An arginine flanked by hydrophobic side chains projected from a helix at the binding site of the target, the stage 0 sporulation protein A homolog from a Clostridiales bacterium. The binder was a nanobody. All structures were computed, and every statement about binding was a prediction drawn from a modelled interface, not a measurement.

Target sequence: MIQEICVIDDNGADLIVDIRKAFMEKQEKIKLTLKNTKQLEDVLDMIPNLIIINEDKLEINIYDMVKQIRNDDNNSITPIIVVSSNSSKRHAIDVMKEMVQYYIRRPFESEYVYYLIKNFLELLQINRRISPLTGLPRKCTNTSRNKKENIKKRKISECYI

Starting nanobody: QVQLQESGGGLVQAGGSLRLSCAASGSTSGIYVMGWYRQAPGKQREFVAISMDGDNYYAGSVKGRFTISRDNAKNTVYLQMNSLEPEDTAVYYCNVYAGDDRYWGQGTQVTVSA

Folding the sequences together gives this model.
């Protein structure tokens, strides 16, 4: 299964283009989905591996967006990256306090964004096997990975561990 | 440099269809995104659709009604607009990303009457 990244963007397509370009420059394919704020329920139903939010001209404030994601049972720990033109360090700190994993300020370099996303996704795959403290109780059976959805959703009922 | 030539705009009644075309010429080997934006009077330019490396992306307001397609041999992007509504009235701009540069067409008017 290809890891799925969902980009939430009310301001257009510039962010999804920037991300695709970063991966194209490394000659790697990546699956990206573009949604807007009105499609948030669709994003939550996808249960993506990573959510990237463009804060610029977002139709609701970023804190309400993150709260809605975290209140969904299937996305309570889904990684979130926020991209913003707001250069306030205080704002960046306040956003990261809300269980946002990274805050990226524009402008940014393509190679930096590539490695940030790539390394984060690789870390997620590694942690499914050895992270008993992340709310993933199993690491468990040798075929345990046979449900990527089960891994994302909750490998809670079947790990020894 | 990339030059863009748009065509296909016009006047149509609500519920009707139009097909926009944009042909790119010049230094086209670096093109990786082709697409469409629009600007209604008194509003900011807004995203409509892009075709990027075989994937198509749409604004929520047009998804299901508009279809973007691309002929790479002709360096041409198309926008099939079905079920047009008066709110789709705007100047439609072709947009192309080539290397580190972004190019815009002159725009073609689409007018949807009630």
């Amino acid at each position: 299964m290809i890891q799925e990244i969902c980009v939430i963007d009310d301001n257009g397509a510039d962010l999804i283009v920037d991300i695709r370009k970063a991966f194209m420059e490394k000659q790697e394919k990546i699956k990206l989905t573009l949604k807007n704020t009105k499609q948030l329920e669709d994003v939550l139903d996808m249960i993506p591996n990573l959510i990237i939010i463009n804060e610029d001209k977002l139709e609701i404030n970023i804190y309400d967006m993150v709260k809605q994601i975290r209140n969904d049972d299937n996305n309570s720990i889904t990684p979130i990256i926020v991209v913003s033109s707001n250069s306030s360090k205080r704002h960046a700190i306040d956003v990261m306090k809300e269980m946002v994993q990274y805050y990226i300020r524009r402008p940014f370099e393509s190679e930096y964004v590539y490695y940030l996303i790539k390394n984060f996704l690789e870390l997620l795959q590694i942690n499914r096997r050895i992270s008993p403290l992340t709310g993933l109780p199993r690491k468990c059976t040798n075929t345990s990975r046979n449900k990527k959805e089960n891994i994302k959703k909750r490998k809670i009922s079947e790990c020894y561990i | 440099q990339v030059q863009l030539q748009e065509s296909g705009g016009g006047l149509v009644q609500a519920g009707g269809s139009l097909r926009l075309s944009c042909a790119a010429s010049g230094s086209t080997s670096g093109i990786y995104v082709m697409g469409w934006y629009r600007q209604a009077p008194g509003k900011q330019r807004e995203f409509v659709a892009i075709s990027m490396d075989g994937d198509n992306y749409y604004a929520g307001s047009v998804k299901g009604r508009f279809t973007i397609s691309r002929d790479n041999a002709k360096n041409t992007v198309y926008l099939q607009m079905n079920s047009l509504e008066p709110e789709d009235t705007a100047v439609y701009y072709c947009n192309v990303y080539a290397g580190d540069d972004r190019y815009w067409g002159q725009g073609t008017q689409v007018t949807v009457s009630a």

That arginine, target R20, shared its helix with D14, I16, V17, K21 and M24, beside a strand carrying L32 and L34. Each variant was compared with the parent sequence, meaning the best design at that point.

## Variant 1

Grafting Y32D, D53N and G99E onto the starting nanobody greatly loosened its predicted grip. Binder Y32 had rested against target K21 and M24, and the G99 backbone had hydrogen-bonded to that lysine. The variant could not be placed reliably, so lost aromatic packing was only a possible cause.

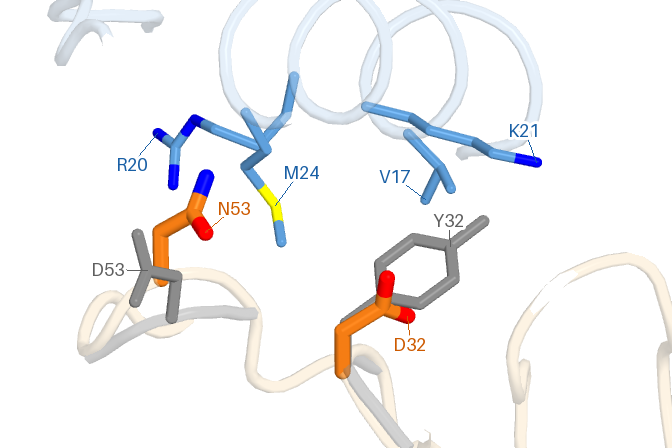
Y32D and D53N laid onto the parent's pose near target R20, K21 and M24, with old side chains gray, new ones orange and target residues blue. In every panel, a dashed line is a polar contact in that particular model; some don't hold up in repeat predictions, and the text doesn't count them.

## Variant 2

When we introduced M52D, Y57W and R102K, we saw looser predicted binding. D52 formed a salt bridge with target R20 but surrendered methionine's packing against I16, V17 and R20. W57 still covered target I16 and L34, and K102 still paired with D14, suggesting that the cost lay in replacing hydrophobic contact with charge.

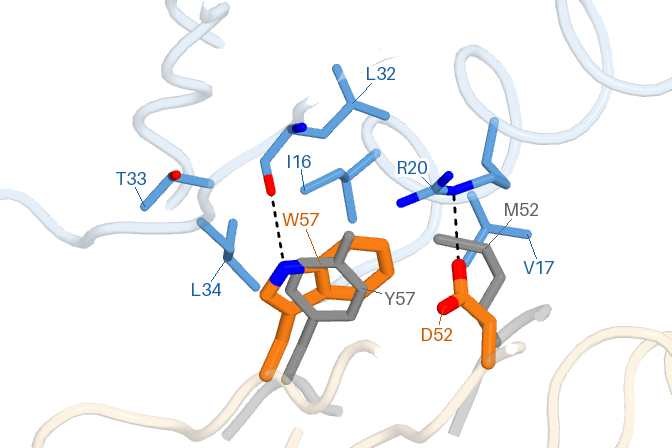
Y57W and M52D beside target I16, V17, R20 and L34.

## Variant 3

With Y57F, Y97R and G99N, the binder was expected to bind more tightly. F57 gave up tyrosine's hydrogen bonds and lay against target I16, L32 and L34. R97 turned a hydrogen bond with target D14 into a salt bridge while still touching V17, and N99 kept the backbone bond to K21. Either hydrophobic fit or charge pairing could have helped. All three mutations entered the parent sequence.

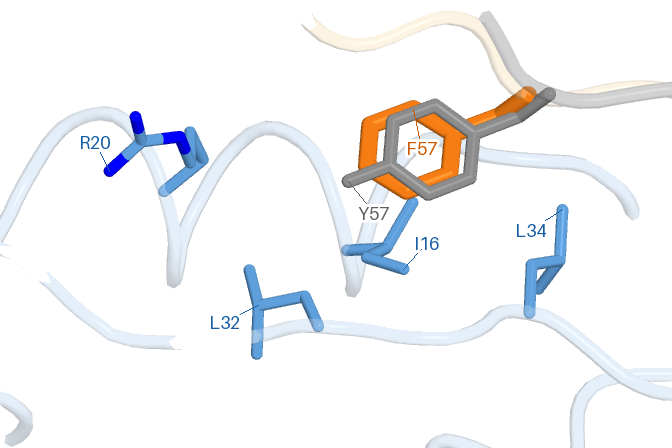
Y57F among target I16, R20, L32 and L34.

## Variant 4

Adding Y32F, D55G and Y58H to the new parent weakened its predicted hold. F32 gained contact with target V17, while H58 lost a marginal one with L34. G55 removed a salt bridge to target R20, plausibly the greater loss.

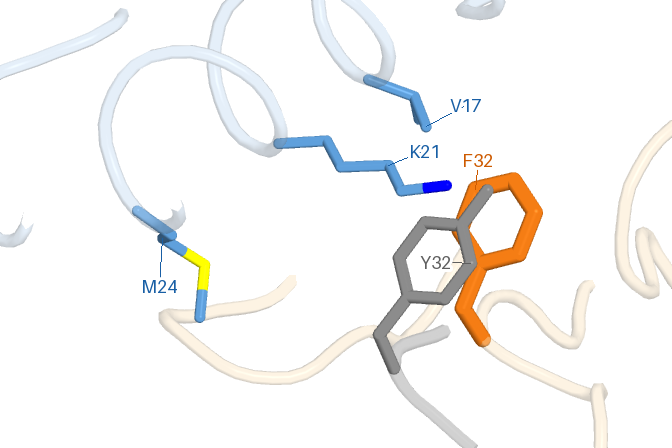
Y32F near target V17, K21 and M24.

## Variant 5

Introducing D53F, D55N and R97K gave much looser modelled binding. Both binder aspartates had formed salt bridges with target R20; now F53 touched only M24, and N55 offered the arginine a neutral hydrogen bond. K97 still paired with target D14 but left V17. Stripping the arginine of both acidic partners probably mattered.

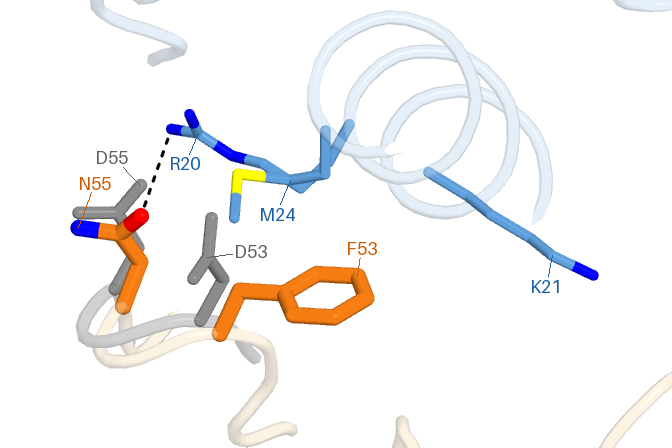
D53F and D55N beside target R20, K21 and M24.

## Variant 6

With Y32M, M52E and D53W, the binder was expected to bind far less tightly. The original side chains had together covered target V17, R20, K21 and M24, with binder D53 also balancing the arginine's charge. No dependable arrangement emerged to show what their replacements did.

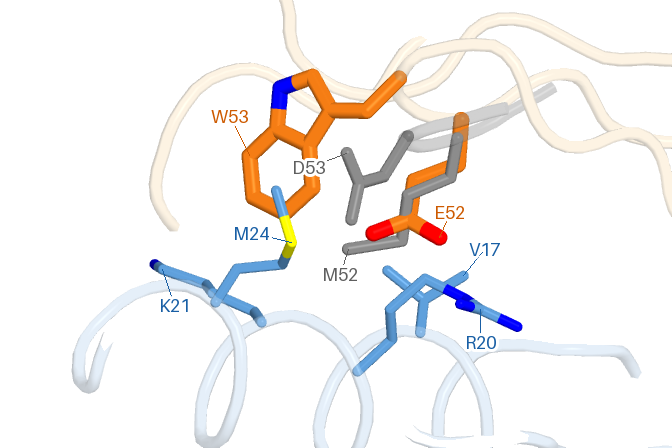
M52E and D53W with target V17, R20, K21 and M24.

## Variant 7

Grafting V33A, D55N and Y58R onto the parent sequence loosened its computed grip. A33 no longer reached target V17, and R58, like the tyrosine, only grazed L34. N55 exchanged the salt bridge with target R20 for a hydrogen bond and packing, again suggesting that the charge was useful.

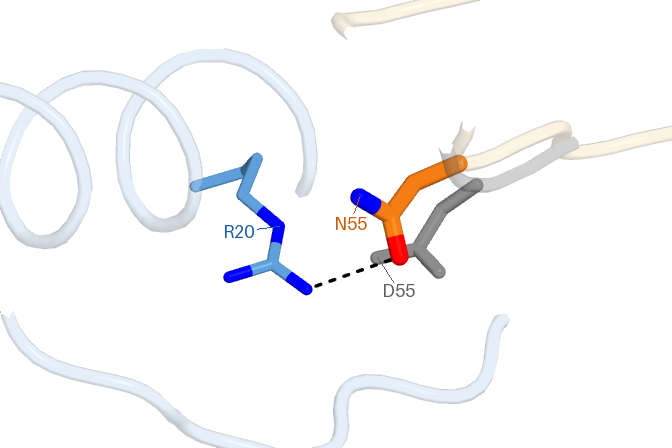
D55N beside target R20.

## Variant 8

When we introduced V33A, M52V and R102E, predicted binding tightened. The compact V52 kept contact with target V17 and R20 while releasing K21 and M24. As A33 withdrew from target V17, binder I50 moved against it, and the D53 backbone gained a hydrogen bond to target R20. Smaller side chains may have let CDR2 settle better. E102, however, replaced a salt bridge to target D14 with a like-charge approach, which offered no explanation for the gain. This variant became the parent sequence.

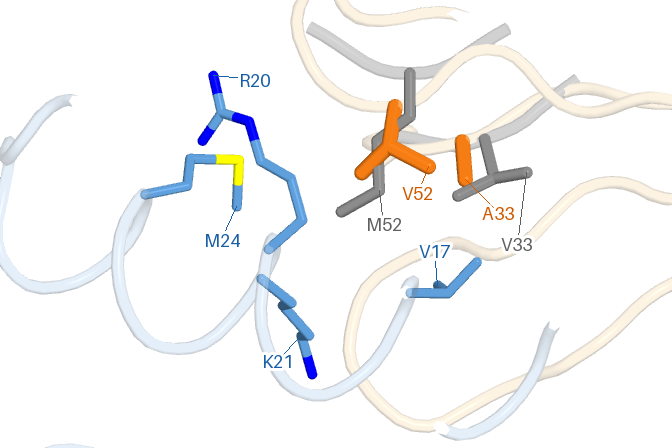
M52V and V33A near target V17, R20, K21 and M24.

## Variant 9

With A33V, V52E and F57Y, the binder was expected to bind much more weakly, and its position became uncertain. Two mutations restored starting residues, whereas E52 put a carboxylate where valine had met target V17 and R20. Charge beside the nonpolar V17 was a likely penalty.

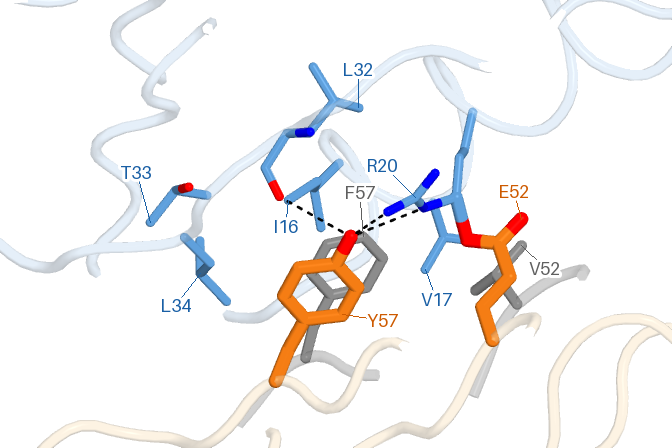
F57Y and V52E with target I16, V17, R20 and L34.

## Variant 10

Adding Y32F, V52I and D100S weakened the parent's predicted hold. F32 and I52 extended their packing to target V17 and I16, respectively, but S100 lost a salt bridge to K21. Binder D53 also lost its packing and backbone bond with target R20. The added hydrophobic contact apparently did not compensate.

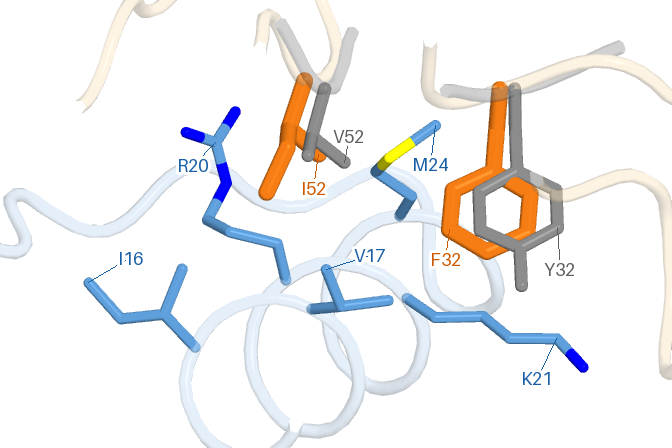
V52I and Y32F near target I16, V17, R20 and K21.

## Variant 11

Introducing F57Y, R97Y and E102R produced looser computed binding. Y57 regained a hydrogen bond to target R20, and R102 a salt bridge to D14, while Y97 reduced its own bridge with D14 to a hydrogen bond. The restored polar contacts seemed worth less than the combination of binder F57 and R97.

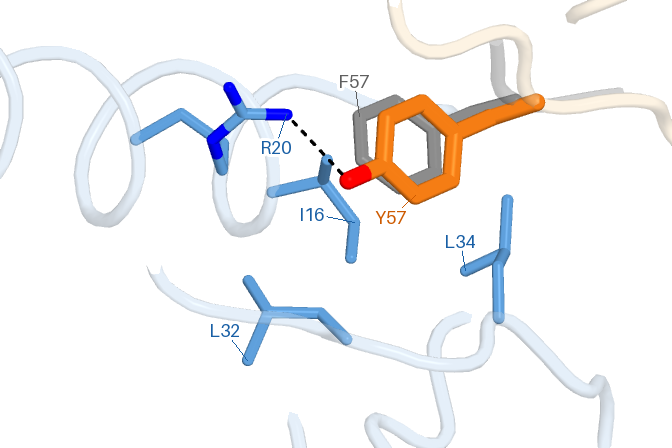
F57Y among target I16, R20, L32 and L34.

## Variant 12

With Y32D, V52E and N99D, the binder was expected to bind far less tightly. No trustworthy placement was found. Binder Y32 and V52 had packed along the target helix, and N99 had bonded to target K21 through its backbone. Nearby positive charges were apparently insufficient to make acids suitable replacements.

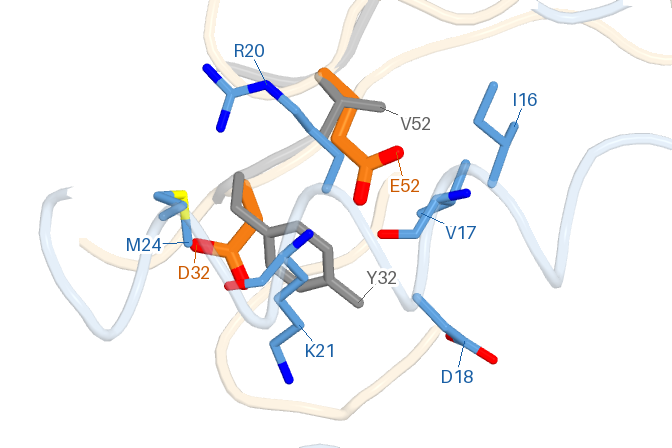
V52E and Y32D laid onto the parent's pose near target V17, R20, K21 and M24.

## Variant 13

Grafting V52I, F57Y and N99G onto the parent sequence loosened its modelled grip. I52 kept valine's partners, Y57 gained a hydrogen bond to target R20 but left L32, and G99 barely reached K21. Binder I50 and D53 also lost contacts, hinting at a less snug CDR2.

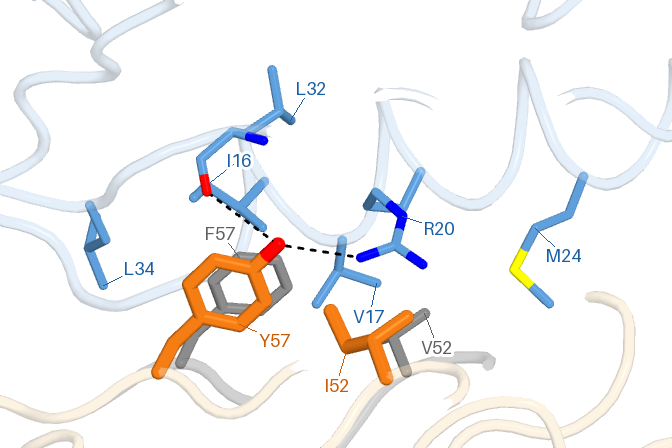
F57Y and V52I beside target V17, R20, L32 and L34.

## Variant 14

When we introduced Y32K, D53T and N99Y, predicted binding fell sharply. K32 lost target M24 and set a positive charge against K21, while Y99 lost the backbone bond to that lysine. T53 merely brushed target R20 and M24, forfeiting aspartate's salt bridge, backbone bond and packing. Each loss could have contributed.

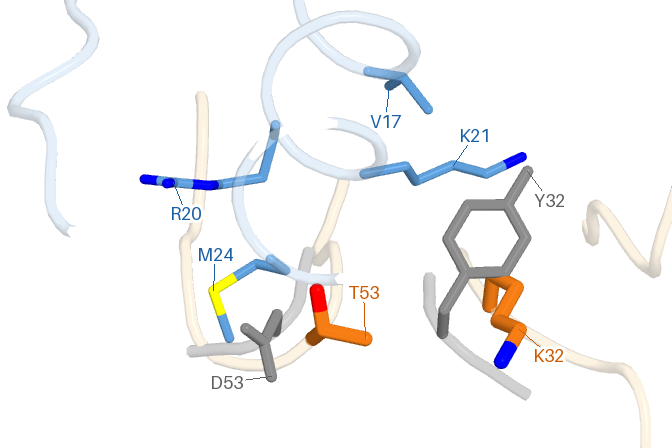
D53T and Y32K near target R20, K21 and M24.

## Variant 15

With D55E, F57N and R97S, the binder was expected to bind much less tightly and could not be positioned with confidence. E55 preserved the charge that had faced target R20, but small polar residues seemed poor substitutes for phenylalanine against I16, L32 and L34, or for arginine against D14.

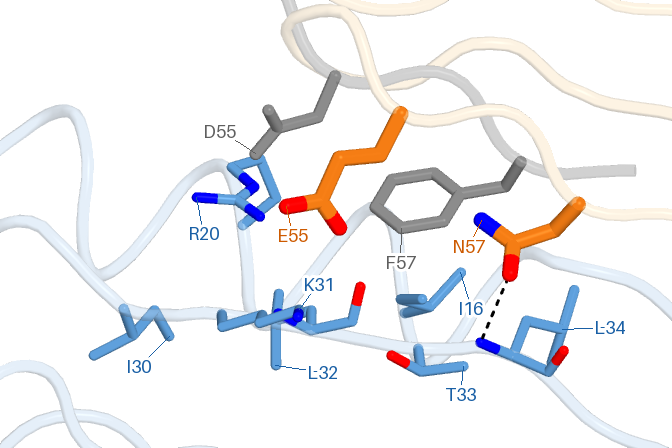
F57N and D55E with target I16, R20, L32 and L34.

## Variant 16

Adding V52I, N99G and E102R left the parent's predicted grip about unchanged. I52 traded target V17 for K21, G99 lost its bond to K21, and R102 recovered the salt bridge with D14. These effects may have cancelled, and the parent sequence was retained.

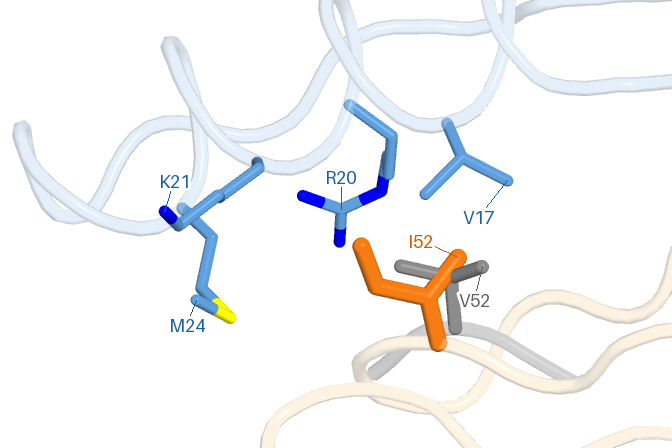
V52I near target V17, R20, K21 and M24.

## Variant 17

Introducing Y32L, F57G and Y58F gave far looser predicted binding, with no reliable geometry. Binder Y58 had scarcely touched the target, so the likelier causes were the lost rings: Y32 against target K21 and M24, and F57 against target I16, L32 and L34.

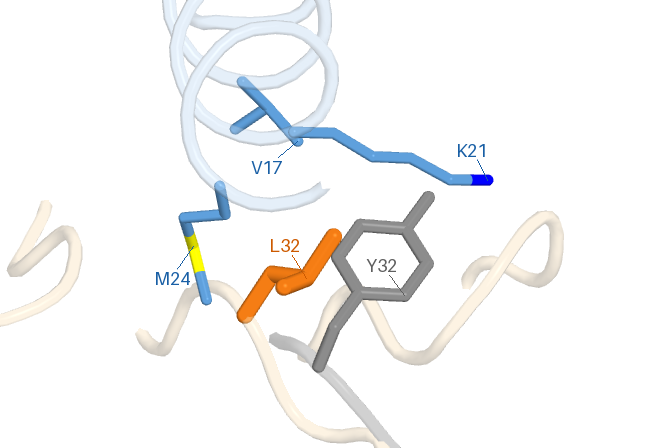
Y32L beside target V17, K21 and M24.

## The resulting interface

Variant 8 was the best design, with far stronger predicted binding than the start. It carried V33A, M52V, Y57F, Y97R, G99N and R102E.

Final nanobody: QVQLQESGGGLVQAGGSLRLSCAASGSTSGIYAMGWYRQAPGKQREFVAISVDGDNFYAGSVKGRFTISRDNAKNTVYLQMNSLEPEDTAVYYCNVRANDDEYWGQGTQVTVSA

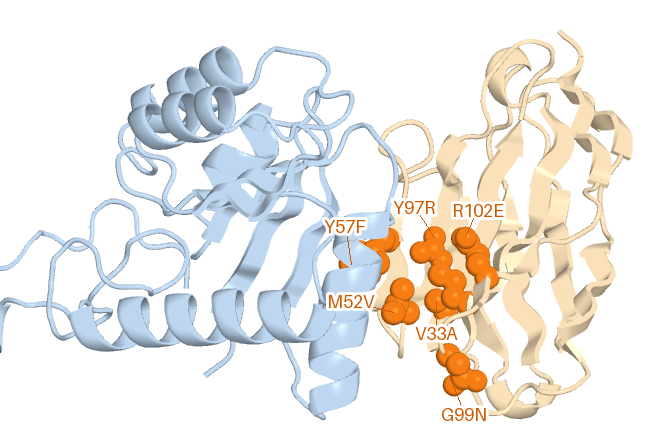
The final complex, with the target pale blue, the binder pale orange and side chains differing from the start as orange spheres.

Because mutations were always combined, preferences at single positions remained inferences. The predictions favored aspartates at binder positions 53 and 55 around target R20, a compact hydrophobic residue at 52 against V17, and phenylalanine at 57 over I16, L32 and L34. They also favored binder Y32 across target K21 and M24, and binder R97 opposite target D14. Binder N99 and D100 held target K21, while framework F47 covered target G12, A13 and L34. A salt bridge from binder position 102 appeared dispensable.

The changes to avoid, according to the predictions, were an acid at binder position 52, replacement of Y32 or either aspartate, and loss of the ring at 57. Every variant containing one of these fared worse than its parent.